User: The target is O-linked N-acetylglucosamine transferase, possibly only one domain of it: MPRDLLETKRNTFEEIENTRTTGMLLASKHVLEHRYDAAKDVFEKLLQLSPNDVEIMALHANIYCVEGKFIEAENKLNQVLILDPDYPLALYFLGYVHNAKGEYEKAINMYETALKYFSEHEKMEIADTYHNLGCSLWEVKRRKEAIEAWKTCLKYNPEQKHVKENLRQFANESDIF
The starting binder is a 68-residue minibinder: MSAEEYNEERRRQLKEILEAIRRGDPEEALALVKKFLEDDGELDEENVELLREVVKELYKILRIIARR

Computed backbone of the complex, before any changes:
């Protein structure tokens, strides 16, 4: 490949990566401000540049989860899984959607599937998944499994305040030793 | 302001954001991000890497919001 052509390809890639990073920071700001339409607009612009970016697609769908627009979220997450059937972040968000709809056994299945595909380095994602898995297990009265899931969450992220509170509250109601 | 001085100030700002995120103070992190984004000047390579670290930590906040 000619040197000029190779350098052009490198510069285009670097431009896309810088735009992606800045866009994700801006979208994060909008989410923290509860400006969900603005956050969606940022992700949509990023997807115009990189239409098959499964991470951006999943984060975009998550805004709909936060808004409680679960039908739209599920549709977008299924589009992610068409591109990458084992993408653990999409499986995790689908678990959240099913749990919010009261479909706790489906949520459990989605969380367990996501745990198969998270890499070992994604410790915070694994911890979050065990936290929500524990919550869904609790709802279907699989309470010892919920406690074990919450204990496992704390092995990956010892600073998880909600899980610490759940264990503190429910440890006296069950035999955890 | 020289490029070196500019990038030193931007580095200080990014470190401030990162520390606010790690303290678990999202309201302060938001205020710092808003201030940082008021300036769209080019960042040196070191500051681009630090910005990527900030984004990785903010990514955790986005997932936490999904649980609620």
């Amino acid at each position: 490949m000619p040197r000029d052509l190779l350098e052009t390809k490198r510069n285009t890639f670097e431009e896309i990566e810088n735009t992606r990073t800045t866009g994700m920071l801006l979208a994060s700001k909008h989410v923290l401000e509860h400006r969900y339409d603005a956050a969606k607009d940022v992700f949509e612009k990023l997807l115009q540049l990189s239409p098959n970016d499964v991470e951006i697609m999943a984060l975009h769908a998550n805004i709909y989860c936060v808004e409680g627009k679960f039908i739209e979220a599920e549709n977008k997450l299924n589009q992610v899984l068409i591109l990458d059937p084992d993408y653990p972040l999409a499986l995790y968000f689908l678990g959240y959607v099913h749990n919010a709809k009261g479909e706790y056994e489906k949520a459990i299945n989605m969380y367990e599937t996501a745990l198969k595909y998270f890499s070992e380095h994604e410790k915070m994602e694994i911890a979050d998944t065990y936290h929500n898995l524990g919550c869904s297990l609790w709802e279907v009265k699989r309470r010892k499994e919920a406690i074990e899931a919450w204990k496992t969450c704390l092995k990956y992220n010892p600073e998880q305040k909600h899980v610490k509170e759940n264990l503190r509250q429910f440890a006296n109601e069950s035999d955890i030793f | 302001m020289s490029a070196e001085e500019y990038n030193e100030e931007r580095r200080r700002q990014l470190k401030e954001i990162l520390e606010a995120i790690r303290r678990g103070d999202p309201e302060e992190a938001l205020a710092l991000v808003k201030k940082f984004l008021e300036d769209d000047g080019e960042l040196d390579e070191e500051n681009v890497e630090l910005l990527r670290e900030v984004v990785k930590e903010l990514y955790k906040i986005l997932r936490i919001i999904a649980r609620r």
Where on the target does it sit?

Expert: On a surface built from helices. The binder's helix 2 uses L30, V33, F36 and L37 against the target's L25, L26, K29, L32 and E33, and its K34 forms a salt bridge with the target's E33. Helix 3 brings L51, V55, L58, Y59, K60 and L62 to a stretch running from the target's T21 through M24, S28 and V31 to M124. In the loop after it, R63 pairs with the target's D128 and R67 reaches the target's H131. Every structure and every binding outcome discussed here comes from a prediction model, not from an experiment.

User: Each step then changes the best design so far. The first mutation is K60->L, near the end of helix 3. What happens?

Expert: It is predicted to diminish binding, so the starting design stays the best so far. K60 lies against the target's M124. With L60 the model settles on no placement it trusts, which leaves no new contacts to read. L60 is greasy and uncharged, but the contacts alone don't explain the loss.

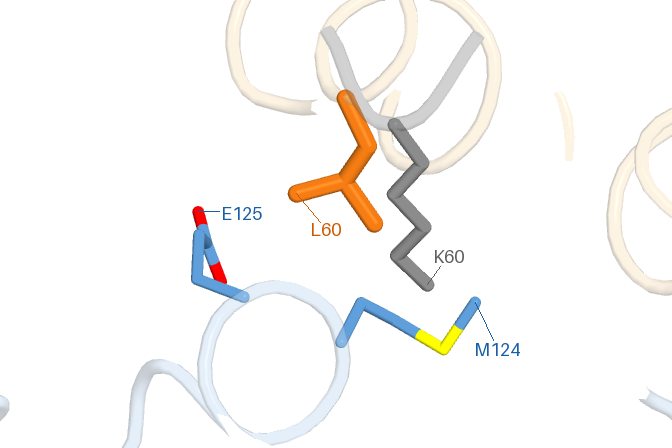
The mutation K60->L beside the target's M124 and E125, with the old side chain in gray, the new one in orange and the target's residues in blue. Each close-up shows one of several predicted models, with close polar atoms joined by dashes; only those that persist from model to model count as bonds in the text.

User: Next is R67->S, in the loop after helix 3, again on the starting design.

Expert: Predicted binding stays about where it was, and the mutation is not carried forward. R67 has a hydrogen bond to the target's H131 and lies against it. The much shorter S67 only grazes the target's H131 and H162. Presumably the R67 contact adds little to the prediction, since losing most of it costs nothing visible.

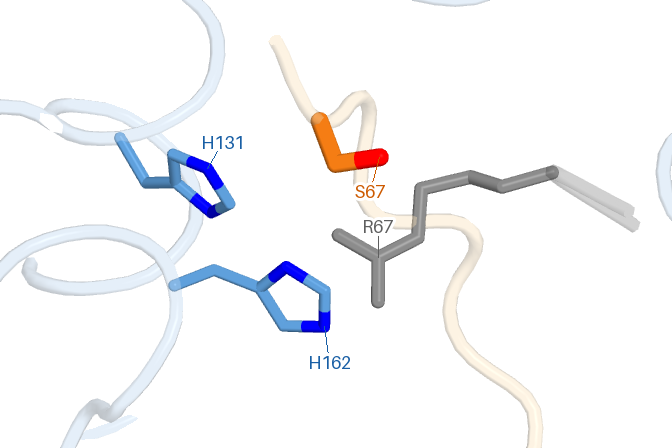
The mutation R67->S near the target's H131 and H162, with the old binder laid onto the new pose.

User: Back to position 60, this time with K60->D. Does reversing the charge matter?

Expert: Hardly at all: the modelled interface neither improves nor deteriorates noticeably, and K60 remains. D60 is shorter and only skims the target's M124, where K60 had a fuller contact. Elsewhere, the binder's Y59 gains a hydrogen bond to the target's E55, which may offset the loss, though the contacts can't settle that.

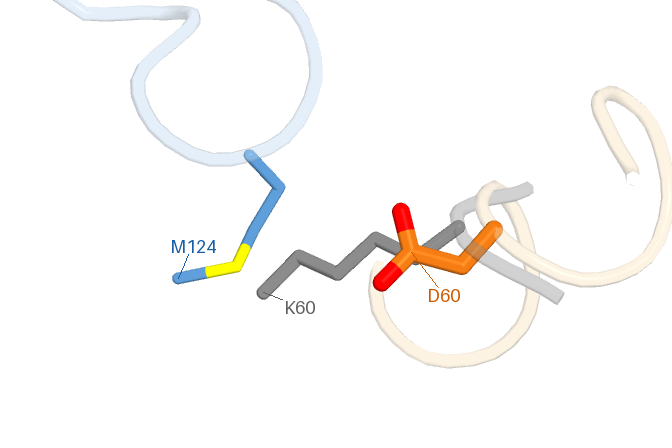
The mutation K60->D beside the target's M124.

User: The next step pairs F36->V, in helix 2, with I65->F, in the loop.

Expert: The modelled interface deteriorates, and neither mutation is kept. F36 sits against the target's L25, while I65 has no steady target contact. The model finds no dependable placement for the double mutant. V36 offers a smaller greasy surface to L25, which may contribute, but the two mutations come together and neither can be singled out.

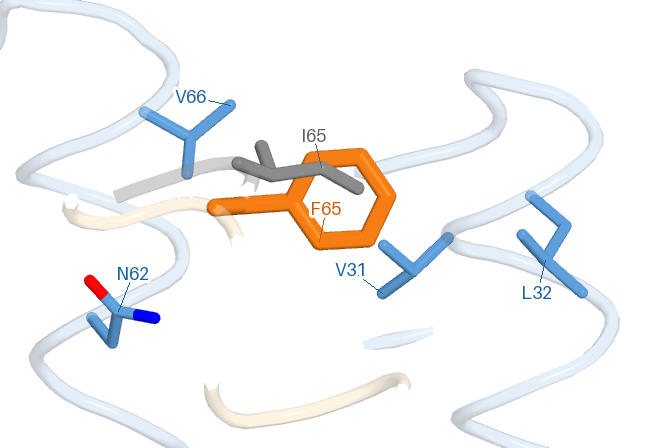
The mutation I65->F near the target's V31, L32, N62 and V66.

User: What about L30->K in helix 2 together with R67->Y in the loop?

Expert: Together they leave predicted binding roughly unchanged, so the starting design still leads. L30 touches the target's K29, L32 and E33; K30 keeps L32 and E33 but loses K29, perhaps because two positive charges repel. Y67 lies against the target's H131 and H162. Meanwhile the binder's K34 loses its contact with K29 and its salt bridge with E33. Gains and losses seem to balance, but the pair can't show how.

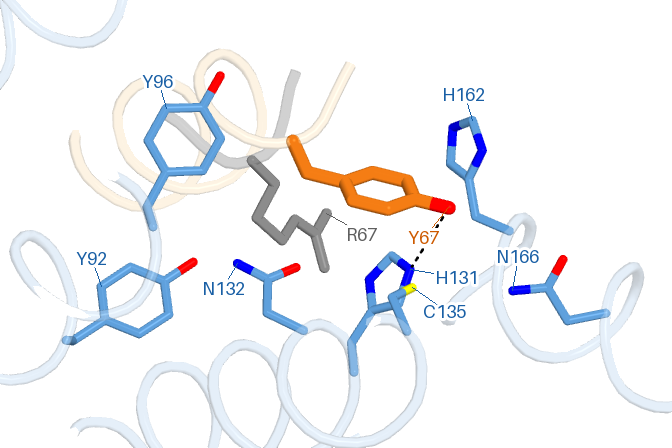
The mutation R67->Y among the target's Y92, Y96, H131, N132, C135, H162 and N166.

User: Another pair: I61->L in helix 3 and R67->K in the loop.

Expert: No real change is predicted, and both are dropped. I61 only grazes the target's L32, and so does L61. K67 gives up the contacts with H131 and lightly meets H162 instead, while the binder's A66 gains a contact with the target's C135. With a greasy residue swapped for another greasy one, and one positive charge for another, a small effect is unsurprising.

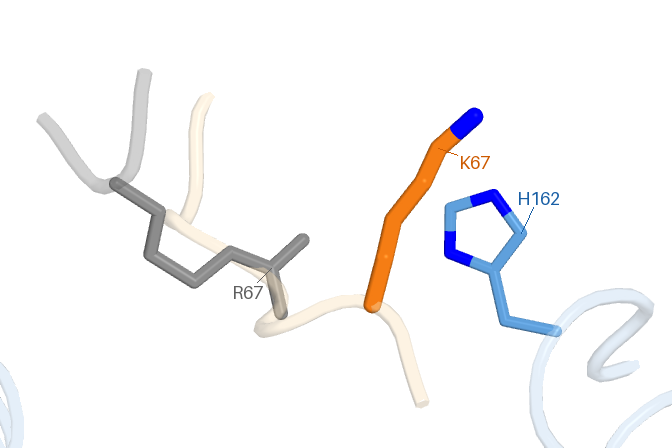
The mutation R67->K near the target's H162, with the old binder laid onto the new pose.

User: Now a single mutation in helix 3, L62->V.

Expert: This one is predicted to boost binding by a large margin, and it becomes the best design so far. L62 lies against the target's V31, and its backbone has a hydrogen bond to N62. V62 gives up that bond but touches both V31 and L32. Nearby, the binder's Y59 gains contact with the target's M24 and a hydrogen bond to its backbone, and R52 reaches T21. Both side chains are greasy, so greasiness alone can't be the reason; the better contacts around V62 probably are.

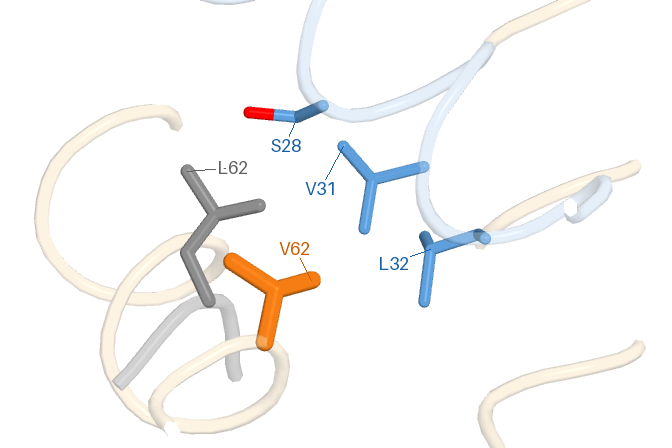
The mutation L62->V beside the target's S28, V31 and L32.

User: So later steps carry V62. The next mutation is Y59->H in helix 3.

Expert: It is predicted to diminish binding, so Y59 stays. Y59 lies against the target's M24, S28, F43 and L59, with hydrogen bonds to the backbone of M24 and S28. H59 keeps S28, F43 and L59 but loses M24 altogether. The binder's K60 gains a salt bridge with the target's E125, yet that doesn't make up the difference. A likely reason is that histidine is smaller and more polar than tyrosine, and so a poorer match for greasy neighbors.

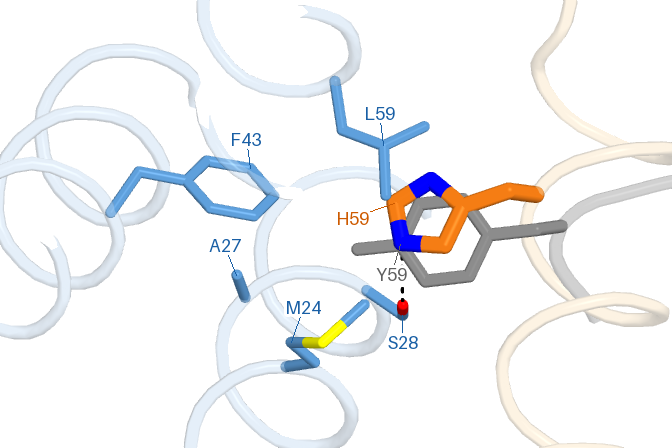
The mutation Y59->H among the target's M24, A27, S28, F43 and L59.

User: Position 62 comes up again, with V62->P.

Expert: The modelled interface deteriorates, and V62 is retained. The binder shifts on the target: P62 leaves V31 and L32 for Y96, with backbone hydrogen bonds to Y92 and N132. The binder's Y59 loses M24, and its R52 trades T21 for a salt bridge with E55 while coming close to the like-charged R20. Proline fits poorly inside a helix, which probably drives the shift.

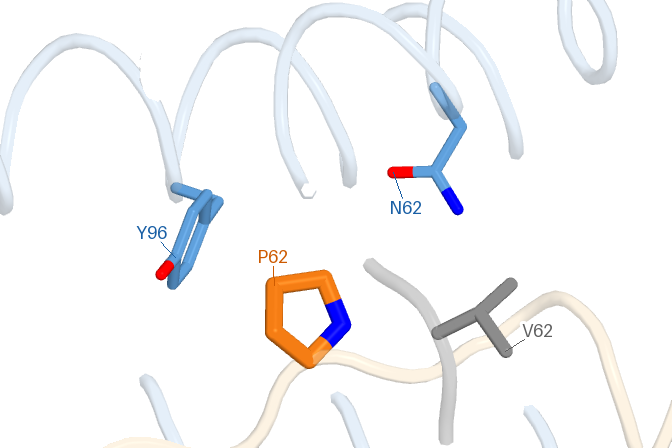
The mutation V62->P near the target's N62 and Y96, with the old binder laid onto the new pose.

User: Then two helix 2 mutations together, K34->Q and F36->R.

Expert: Predicted binding gets worse, and the V62 design remains the best so far. K34 touches the target's K29 and has a salt bridge with E33; Q34, being uncharged, keeps only K29. R36 still lies against L25, as F36 did, but brings a charge to a greasy neighbor. The pose also shifts, and the binder's V55 loses L25. Either mutation could be responsible, or both.

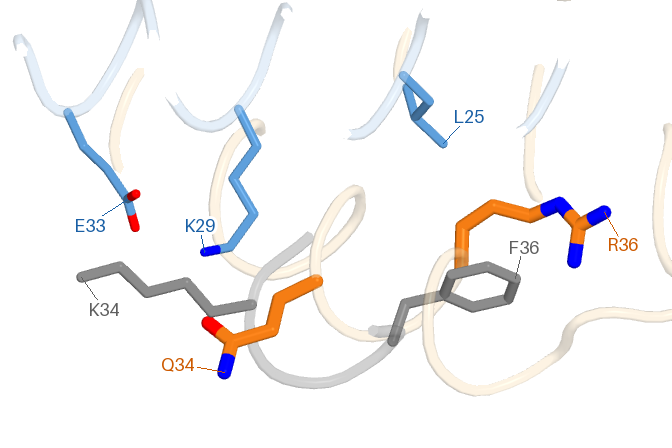
The mutations K34->Q and F36->R beside the target's L25, K29 and E33.

User: What about V54->L in helix 3 with R68->L, the binder's last residue?

Expert: A large drop in predicted binding, and neither is kept. V54 merely grazes the target's L25, whereas R68 touches C135 and has a salt bridge with E139. The model reaches no trustworthy placement for the pair. L68 cannot carry the charge that pairs with E139, a plausible part of the loss, though V54->L is not ruled out.

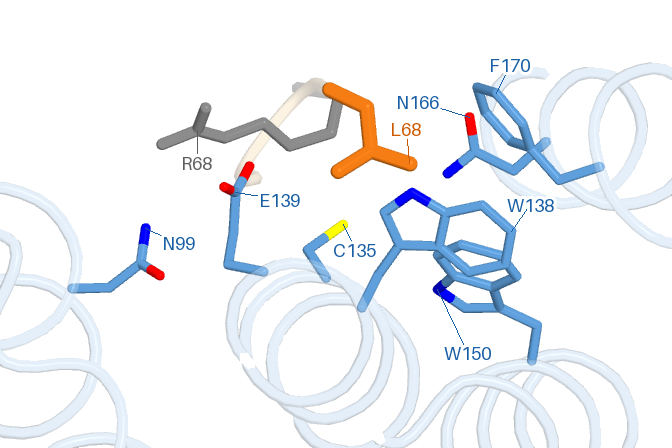
The mutation R68->L near the target's N99, C135, W138, E139, W150, N166 and F170.

User: Next, L30->Y in helix 2 and V55->E in helix 3.

Expert: The modelled interface deteriorates badly, so the best design so far is unchanged. L30 meets the target's K29, L32 and E33, and V55 meets M24 and L25. Again there is no reliable pose to compare. E55 would put a negative charge beside greasy M24 and L25, a likely cost, but Y30 changes at the same time and may share the blame.

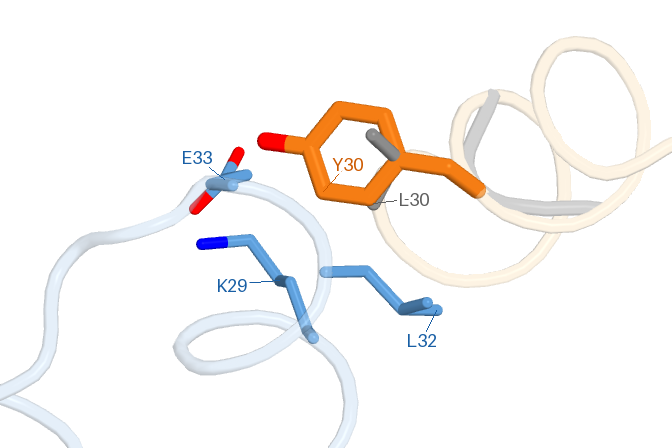
The mutation L30->Y beside the target's K29, L32 and E33, with the variant laid onto the earlier design's pose.

User: And L51->Y in helix 3 with A66->V in the loop?

Expert: Binding is predicted to fall sharply, and both original residues stay. L51 touches the target's T21. A66 lies against N132, with backbone hydrogen bonds to H131 and N132. The model can't place the double mutant with any certainty. Both new side chains are bulkier, so crowding is a possible cause, but nothing separates their effects.

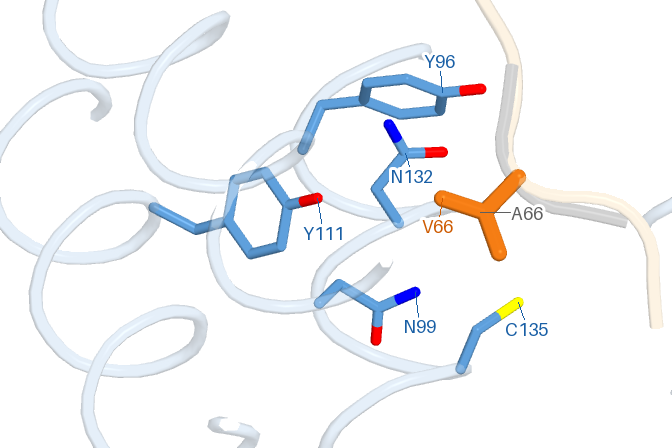
The mutation A66->V near the target's Y96, N99, Y111, N132 and C135.

User: Position 60 returns with K60->R, which keeps the positive charge.

Expert: Even so, it is predicted to diminish binding, and K60 holds its place. R60 still lies against the target's M124 and even gains a salt bridge with D128. Elsewhere, the binder's R52 loses T21 and comes near the like-charged R20, while I64 loses C65 and its backbone hydrogen bond to Y92. Those distant losses may outweigh the new salt bridge, but why this mutation would cause them is unclear.

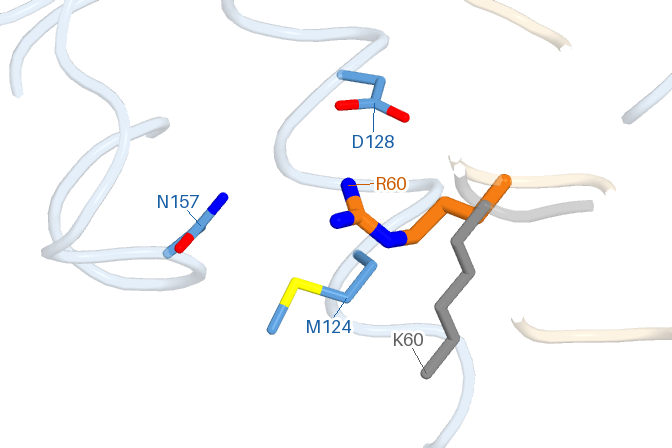
The mutation K60->R beside the target's M124, D128 and N157.

User: Then F36->M in helix 2 and R52->W in helix 3, together.

Expert: Predicted binding drops by a large margin, and the pair is discarded. F36 touches the target's L25; R52 touches T21 and has a salt bridge with E17. No credible placement emerges for the new pair. W52 has no charge to pair with E17, which may matter, but M36 could contribute too.

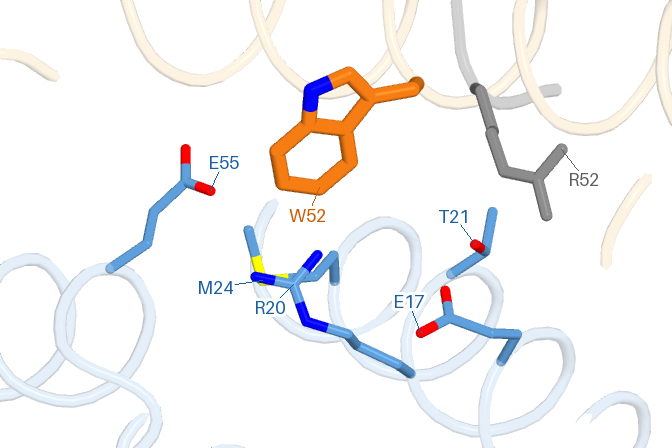
The mutation R52->W among the target's E17, R20, T21, M24 and E55.

User: One more at position 60: K60->Q, polar but uncharged.

Expert: The prediction is much worse, so K60 stays once more. Q60 has only slight contact with the target's M124 and E125, and the binder's Y59 loses its hydrogen bond to the backbone of S28. Losing the positive charge is no full explanation, because K60->D, tried on the starting design, made little difference. The contacts don't account for the size of this drop.

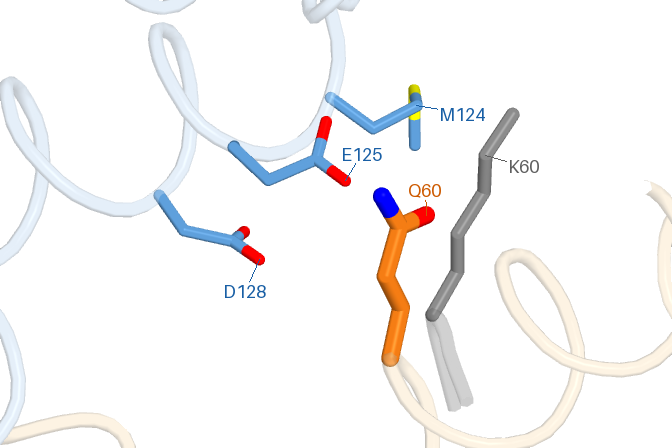
The mutation K60->Q beside the target's M124, E125 and D128.

User: What do V48->Q and V62->I do together, both in helix 3?

Expert: They are predicted to boost binding by a large margin, and the pair becomes the best design so far. V48 just brushes the target's N18, while Q48 lies against it and forms a hydrogen bond, a sensible match of polar with polar. I62 keeps V31 and L32 and adds S28, perhaps because it is larger than valine. The two arrive together, so the gain can't be divided between them.

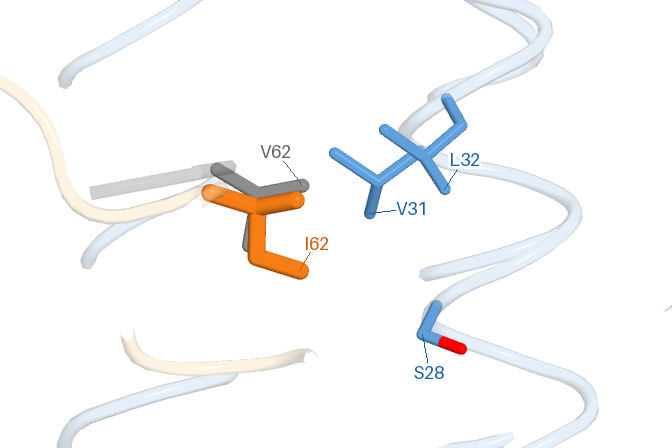
The mutation V62->I beside the target's S28, V31 and L32.

User: Starting from that design, what about E38->D in helix 2 with Y59->W in helix 3?

Expert: Predicted binding is about the same, and neither mutation is adopted. Position 38 has no steady target contact before or after. W59 keeps M24, S28, F43 and L59, adds A27, and retains the hydrogen bond to the backbone of M24, but not the one to S28. One large aromatic side chain seems able to stand in for another here.

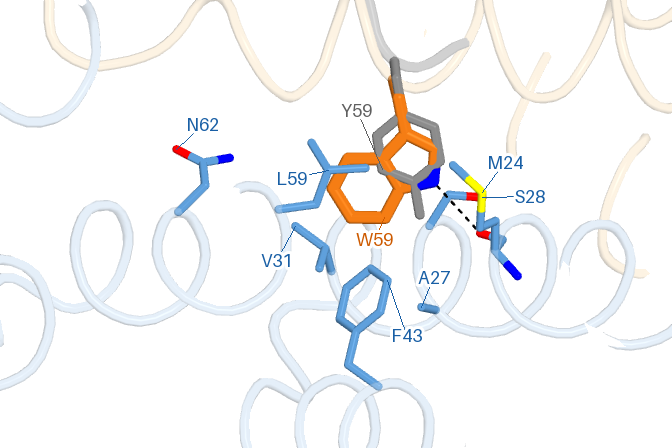
The mutation Y59->W among the target's M24, A27, S28, V31, F43, L59 and N62.

User: Which design is best overall?

Expert: The one carrying Q48 and I62, which is predicted to bind far better than the starting design. Its sequence is: MSAEEYNEERRRQLKEILEAIRRGDPEEALALVKKFLEDDGELDEENQELLREVVKELYKIIRIIARR

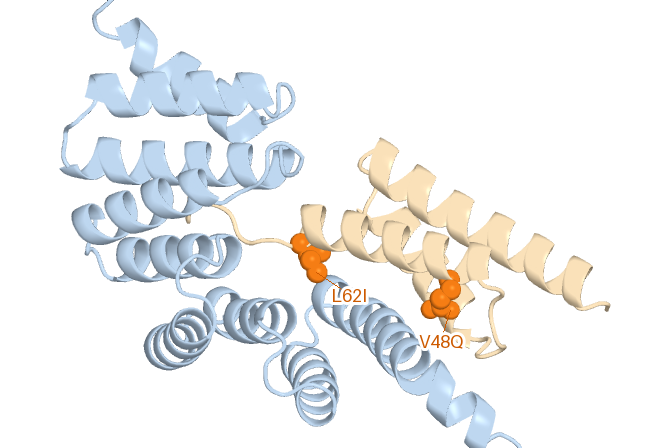
The whole final complex, with the target in pale blue, the binder in pale orange and the side chains that differ from the start, at positions 48 and 62, as orange spheres.

User: So what does this target want from a binder?

Expert: The predictions favor a greasy core with polar contacts around it. At position 62, facing the target's V31 and L32, V is favored over L, and I does well alongside Q48; proline is best avoided. Position 59 favors a large aromatic side chain against M24, F43 and L59: H is worse, while W, tested with E38->D, holds level.

On helix 2, L30, V33, F36 and L37 supply greasy contacts around the target's L25, and K34 pairs with E33. Every step that changes F36 does worse, but always with a partner mutation, so its own weight is uncertain. The same caution applies to L51, R52, V55, A66 and R68, each changed only within a pair that fares much worse. Keeping them is the safer choice, especially where charges pair, as R52 does with the target's E17 and R68 with E139.

Near the target's N18, a polar side chain such as Q48 looks promising, though its share of the gain is unproven. Position 60 favors K: L, R and Q all do worse and D is merely level, for no simple reason. Position 67 tolerates S, and also Y or K in paired steps, so it seems a freer place to vary. The general lesson is to match greasy with greasy and charge with opposite charge, and to remember that one added salt bridge, as with K60->R, doesn't guarantee a better prediction.